User: The target is a CRM domain-containing protein from Gammaproteobacteria: MSNKTLNNAKIKFLKGIGHRLNPVVIIGGHGITDNVIEEVNRALNDHELIKVKIPQGSKAERDAINQAISEATGSTIITSIGRIVLLLRHNPDANPKLSNLVRFGD

The starting nanobody, numbered sequentially along its chain, is: QVQLVESGGGLVQPGRSLRLSCAASGYTLGGGLTAWYRQAPGKQRELVASITSSGSTTYADSVKGRFTISRDNGKNTVYLQMNSLKPEDTAVYYCNVMFKDYWGQGTQVTVSS

Modelled complex:
């Protein structure tokens, strides 16, 4: 998990954890503001693997938003379905009680 | 005041190419998420391509491999290179900054024999 290259088995494992998560950041109609990016960064620092809910739009619009978030936060898009995107960013200093990789990983 | 001005549209035969330009004033395109939309008569406006501040791009499935979005920050201009044009690409093409109400007047692209 230390480099950004993920094989299919790792992706399937992360998706499995993701099914158990609720969105922790909801991005509204004002879009990808500095405050939103700060909120996503805090969630990634704490939880490492998070769901974010993005504004309603076409598939192409959602893809554009997902890419912009991933870029601004340095996170990896694990999957996206509808308005939900699953983002990964490892934090070696993450609290094990908050990390979704630890809490729900085997 | 923000202005976006599209240009480069026209009438072309199927299989040919066009390059659209979107020149901005009053807003720095490299600082935001810029997109090309298109709207055919009687249809909803749809996103065609987008480019982020760092230059990452996304495309609608219908144009992947044929269209390329790019940006020249020195000219504050975003481009849409449209190759292998098809009749279904016929539309008015609009430049837009996503999450802002900044739209150009549009440029007509017509692909017909």
């Amino acid at each position: 998990m230390s480099n950004k290259t993920l094989n299919n088995a790792k992706i399937k494992f992360l998706k499995g954890i993701g099914h158990r998560l609720n969105p922790v950041v909801i991005i509204g109609g004002h879009g990808i503001t500095d405050n939103v990016i700060e909120e996503v960064n805090r969630a990634l620092n704490d939880h490492e693997l998070i769901k974010v809910k993005i504004p309603q739009g076409s598939k192409a619009e959602r893809d554009a938003i997902n890419q912009a978030i991933s870029e601004a936060t340095g996170s990896t898009i694990i999957t996206s379905i509808g308005r939900i995107v699953l983002l990964l960013r490892h934090n070696p200093d993450a609290n094990p009680k908050l990390s979704n990789l630890v809490r729900f990983g085997d | 005041q923000v202005q976006l001005v599209e240009s480069g549209g026209g009438l072309v035969q199927p299989g040919r190419s066009l390059r659209l330009s979107c020149a901005a004033s009053g807003y720095t395109l490299g600082g935001g998420l810029t997109a090309w939309y298109r709207q055919a008569p009687g249809k909803q406006r749809e996103l065609v391509a987008s480019i982020t501040s760092s230059g990452s791009t996304t495309y609608a499935d219908s144009v992947k491999g044929r269209f390329t979005i790019s940006r020249d920050n020195g000219k504050n201009t975003v481009y849409l290179q449209m190759n292998s044009l098809k009749p279904e690409d016929t539309a008015v093409y609009y430049c837009n900054v996503m999450f802002k109400d900044y739209w150009g007047q549009g440029t007509q692209v017509t692909v017909s024999s």

Where does it sit?

Expert: It lies along the target's helix from Ala60 to Glu71 and reaches loop residues Gly31, Ile32 and Pro55. The nanobody's framework Tyr37 hydrogen-bonds to target Glu61, and its Leu47 rests on target Ala60 and Glu61. All structures and binding effects here are computed, not measured. Each candidate mutates the reference, the best nanobody so far.

User: In CDR2, Thr52 touches target Ala68 and Ser56 touches target Gln67; both hydrogen-bond to target Glu71. Does T52Y/S56N reduce affinity?

Expert: Yes, predicted affinity drops sharply, and no reliable pose emerges. Both partners of Glu71 change together, so neither can be singled out.

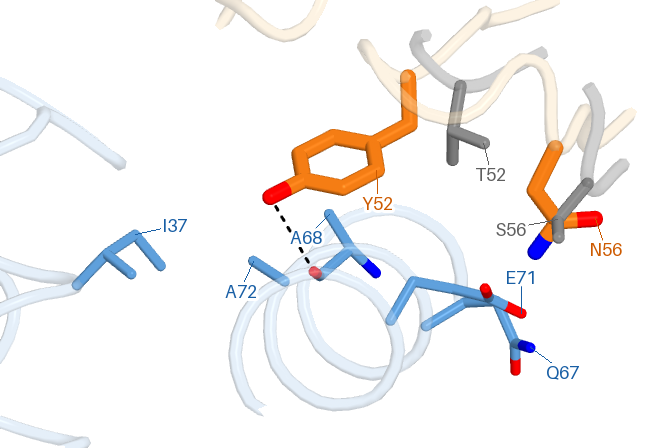
T52Y/S56N near target Gln67, Ala68 and Glu71, with old side chains gray, new ones orange and target residues blue. The close-ups each come from a single predicted structure, whose polar contacts are dashed; the text counts only contacts that most of the models share.

User: Is T52R/S56H, replacing the same two hydroxyl groups, bad news for binding?

Expert: Yes, very bad in the prediction, with the placement uncertain. Arginine could pair with a glutamate, but these larger side chains may not fit together.

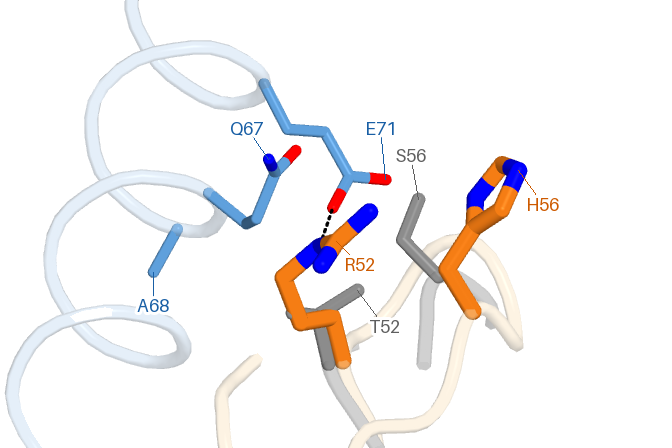
T52R/S56H near target Gln67, Ala68 and Glu71.

User: CDR1's Leu33 rests on target Ala64, and CDR2's Ser54 hydrogen-bonds to target Glu71. What would L33W/S54R do?

Expert: Binding would probably weaken greatly. The model finds no convincing pose, and either mutation could be responsible.

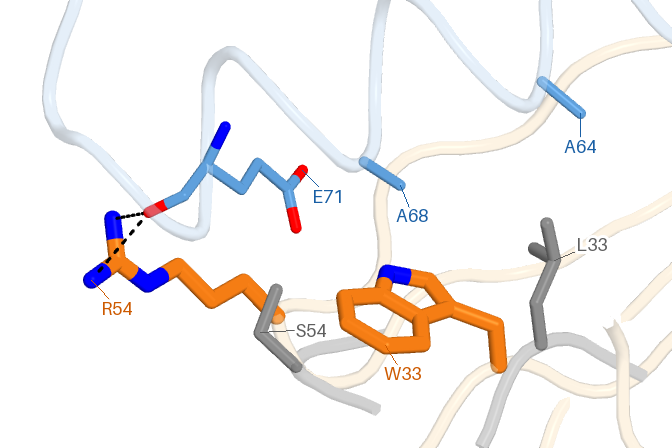
L33W/S54R near target Ala64, Ala68 and Glu71.

User: Does L33W alone, at that Ala64 contact, lower affinity?

Expert: Yes, predicted affinity falls steeply, again without a dependable pose. Tryptophan is probably too bulky this close to the helix.

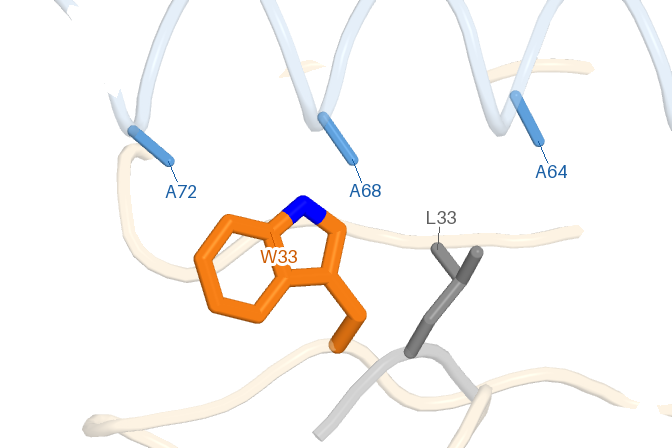
L33W near target Ala64, Ala68 and Ala72.

User: And is S54R alone, replacing the serine bonded to Glu71, bad news?

Expert: No, the prediction is good news, and this becomes the reference. Arg54 lies against target Glu71 and hydrogen-bonds to its backbone, while the nanobody's Met98 gains contact with target Ile65. A long, positive side chain plausibly suits this acidic spot.

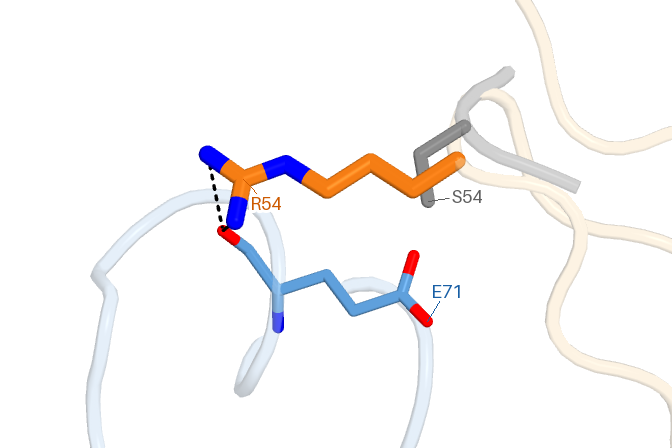
S54R beside target Glu71.

User: Suppose T52N/R54L were introduced. Thr52 now touches target Gln67, Ala68 and Glu71, and both old residues hydrogen-bond to Glu71.

Expert: Binding would likely be much weaker, and the pose is unresolved. Leucine cannot supply arginine's charge or side-chain hydrogen bond, though Asn52 may also contribute.

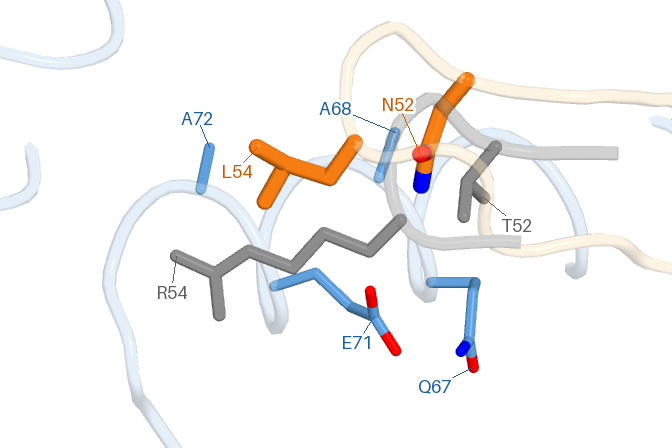
T52N/R54L near target Gln67, Ala68 and Glu71.

User: CDR2's Ser50 grazes target Ala64, while Ser56 hydrogen-bonds to target Gln67 and Glu71. Does S50G/S56R cost affinity?

Expert: Yes, a great deal by prediction, with no trustworthy pose. Arginine might crowd the helix, or glycine might loosen the loop.

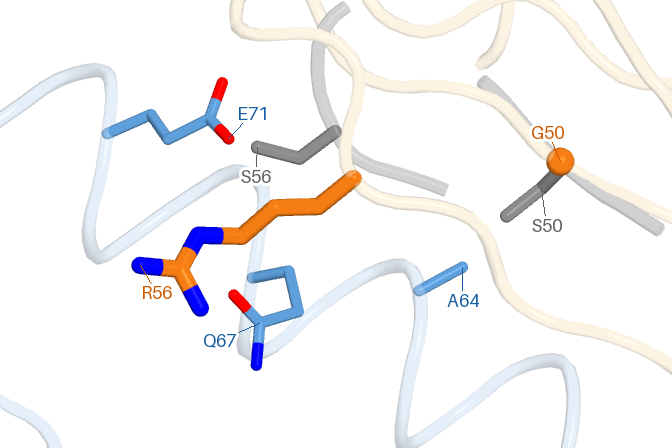
S50G/S56R near target Ala64, Gln67 and Glu71.

User: Is S50D/S56E, at those same serines, bad for binding?

Expert: Yes, the predicted loss is large and the pose doubtful. Two added carboxylates may be repelled by this acidic helix.

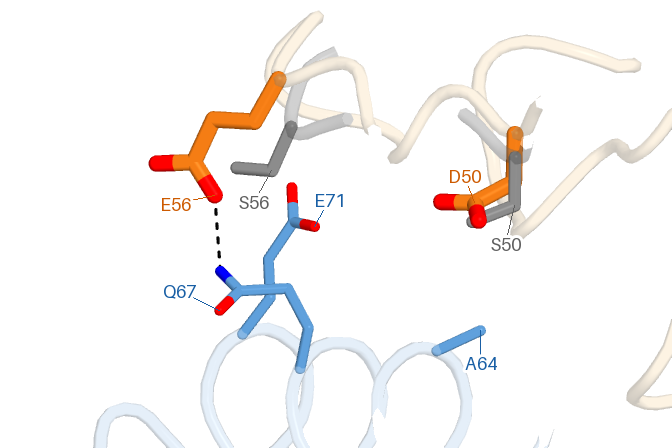
S50D/S56E near target Ala64, Gln67 and Glu71.

User: In CDR3, Phe99 nestles against target His30, Gly31, Ile32, Pro55 and Ile65, while Lys100 has no lasting contact. What would F99Y/K100T do?

Expert: Binding would likely improve, so both mutations carry forward. Tyr99 keeps Gly31, Pro55 and Ile65, and Thr100 makes no stable contact. The nanobody's Thr58 gains target Ala60, and Met98 trades target Ile65 for Ala64. These shifts don't clearly explain the gain or assign it to either mutation.

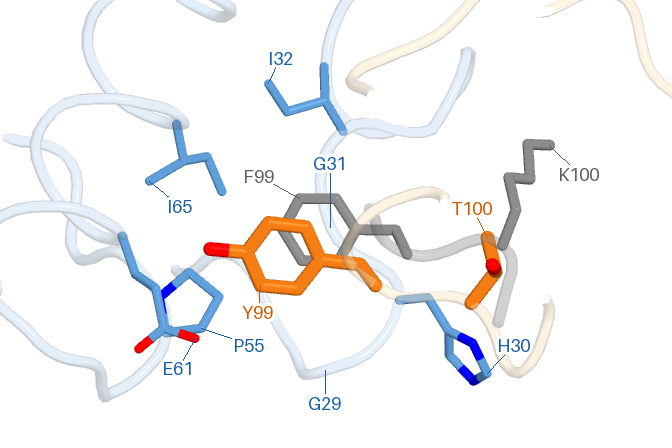
F99Y/K100T near target Gly31, Pro55 and Ile65.

User: Leu33 sits on target Ala64, and CDR2's Thr58 on target Ala60, Asp63 and Ala64. Does L33M/T58L reduce affinity?

Expert: Yes, predicted affinity plunges, and no clear pose forms. The close fit around Ala64 may be disturbed by either change.

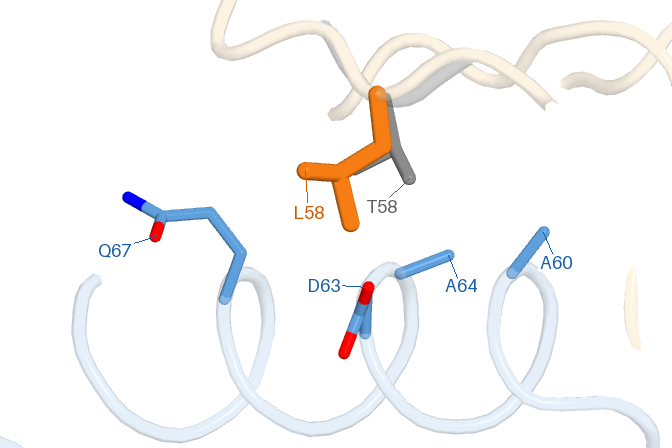
T58L, laid onto the reference pose, near target Ala60, Asp63 and Ala64.

User: Arg54 leans on target Glu71, and CDR3's Asp101 has no regular contact. Is R54S/D101E bad news?

Expert: Yes, predicted binding is far weaker. Ser54 hydrogen-bonds to Glu71, Glu101 makes no persistent contact, and the nanobody's Thr58 loses target Ala64. Losing arginine is the likelier cause, given its earlier benefit, but it isn't isolated here.

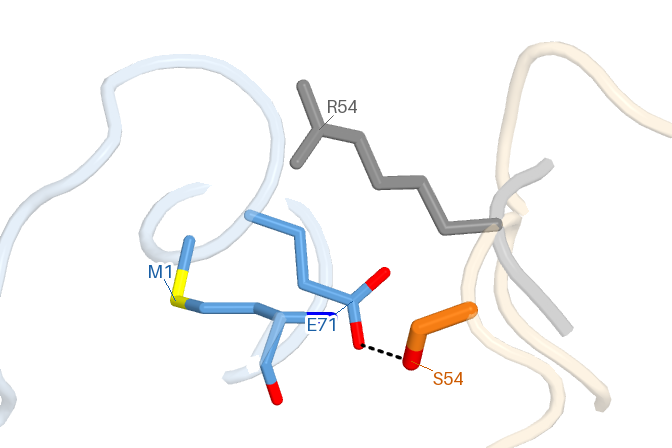
R54S with target Glu71 and Met1.

User: Ser56 touches target Gln67 and hydrogen-bonds to target Glu71. What would happen with S56N alone?

Expert: Binding would probably weaken. Asn56 keeps the hydrogen bond and touches both residues, so the contacts don't explain the loss. Serine's small size may matter.

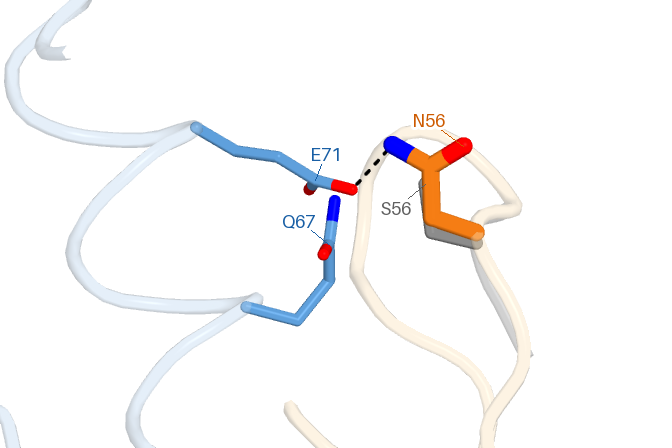
S56N near target Gln67 and Glu71.

User: Ser50 skims target Ala64, and Thr58 meets target Ala60, Asp63 and Ala64. Does S50D/T58E lower affinity?

Expert: Yes, predicted affinity falls heavily, leaving no credible pose. Added negative charge near target Asp63 is a plausible cause.

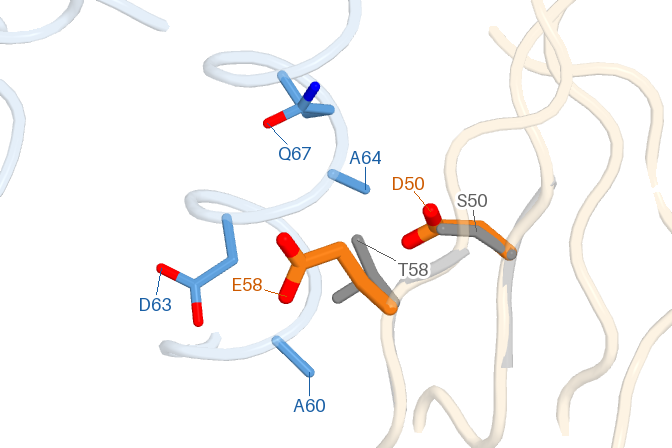
S50D/T58E, laid onto the reference pose, near target Ala60, Asp63 and Ala64.

User: Is Y99V bad news, where tyrosine covers target Gly31, Pro55 and Ile65?

Expert: Yes, the prediction is much worse and the pose unsettled. Valine is hydrophobic but probably too short to span that patch.

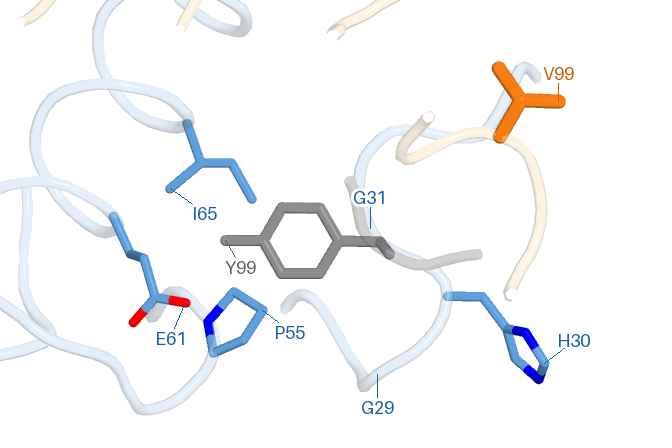
Y99V, laid onto the reference pose, near target Gly31, Pro55 and Ile65.

User: Suppose S56D replaced the serine that meets target Gln67 and Glu71. What then?

Expert: Binding would probably weaken a lot. Asp56 hydrogen-bonds to Gln67 but sits near Glu71's like charge, and repulsion may explain why the pose shifts. The nanobody's Ser53 gains hydrogen bonds to Glu71 and its Leu33 reaches target Ala68, but its Thr52, Thr58 and Met98 lose contacts along the helix.

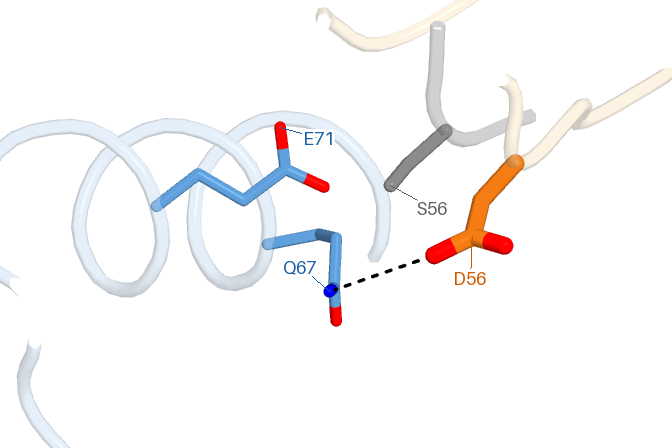
S56D near target Gln67 and Glu71.

User: Does Y99N, replacing the ring on target Gly31, Pro55 and Ile65, reduce affinity?

Expert: Yes, the predicted drop is large. Asn99 touches only target Ile32, and neighboring Met98 loses target Glu61 and Ala64. As with valine, this suggests the patch needs a broad ring.

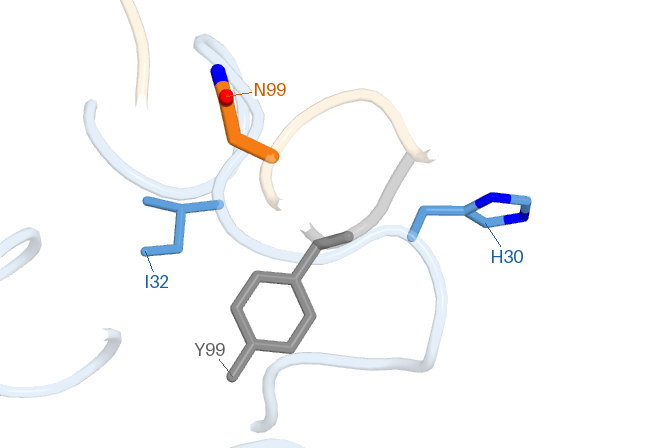
Y99N near target His30 and Ile32, with the reference laid onto the new pose.

User: Thr52 touches target Ala68 and hydrogen-bonds to target Glu71, while Ser53 has no consistent contact. Is T52Y/S53K bad news?

Expert: No, it's predicted to help, and becomes the reference. Tyr52 gives up the hydrogen bond but spreads across target Ala68, Glu71 and Ala72, and Lys53 forms a salt bridge with target Asp34. The backbones of Arg54 and Ser56 now bond to Glu71, and Leu33 gains Ala68, though Thr58 loses Ala60. Broader packing and charge pairing may both contribute. Tyr52 is thus tolerated in this setting, despite its poor showing with S56N.

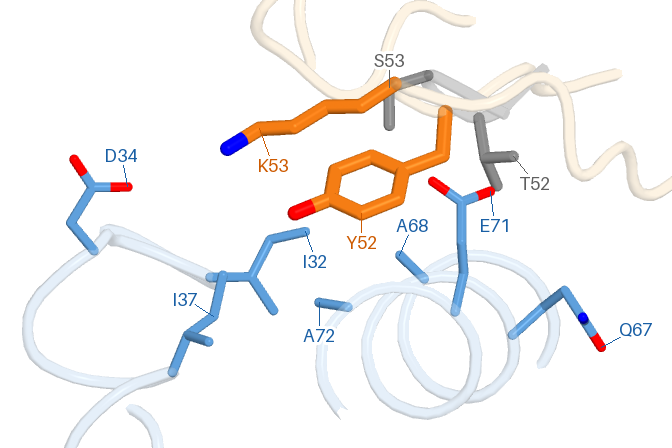
T52Y/S53K near target Asp34, Ala68, Glu71 and Ala72.

User: CDR3's Met98 lies on target Glu61 and Ala64. What would M98Q do?

Expert: Binding would probably weaken severely, with no reliable pose. Glutamine is similar in length but polar, suggesting that nonpolar packing matters here.

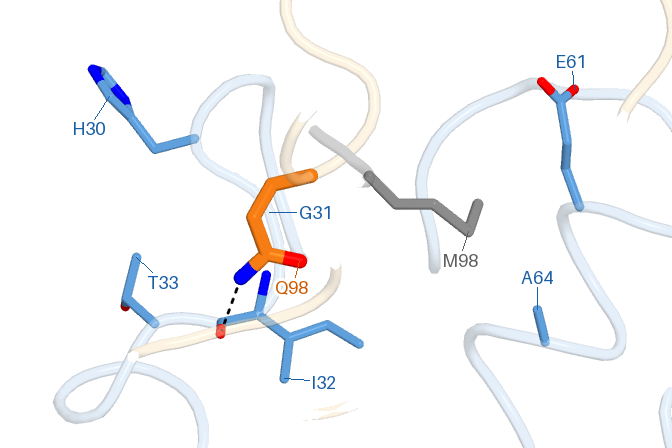
M98Q near target Glu61 and Ala64.

User: Which design is best overall?

Expert: The one carrying T52Y/S53K/S54R/F99Y/K100T, which has a confidently modelled interface and is predicted to bind far better than the start: QVQLVESGGGLVQPGRSLRLSCAASGYTLGGGLTAWYRQAPGKQRELVASIYKRGSTTYADSVKGRFTISRDNGKNTVYLQMNSLKPEDTAVYYCNVMYTDYWGQGTQVTVSS

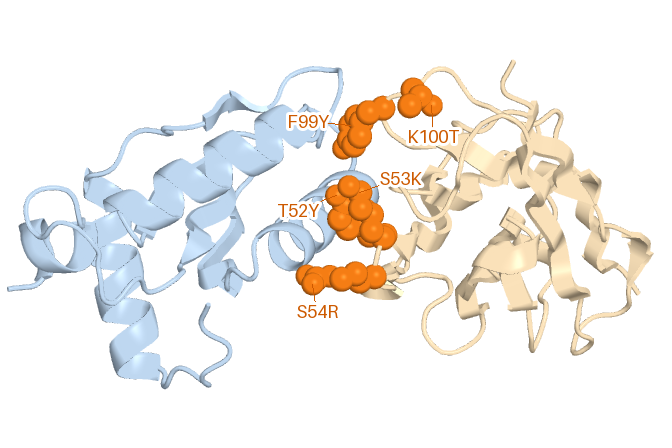
The final complex, with the target pale blue, the nanobody pale orange and its changed side chains as orange spheres.

User: What does this target want from a binder?

Expert: The predictions favor close nonpolar packing on its helix, with Leu33 and Met98 around target Ala64, and an aromatic ring at nanobody position 99 over target Gly31, Pro55 and Ile65. In CDR2 they favor Arg54, which ends up salt-bridged to target Glu71, and a small, neutral Ser56 hydrogen-bonding to that same residue. Tyr52 over target Ala68 and Ala72 and Lys53 facing target Asp34 are supported as a pair. The nanobody's Tyr37, Leu47 and Thr58 complete the interface, though none is varied alone.

The predictions disfavor tryptophan at 33, glutamine at 98, small side chains at 99, asparagine at 56, and added negative charge facing the acidic helix.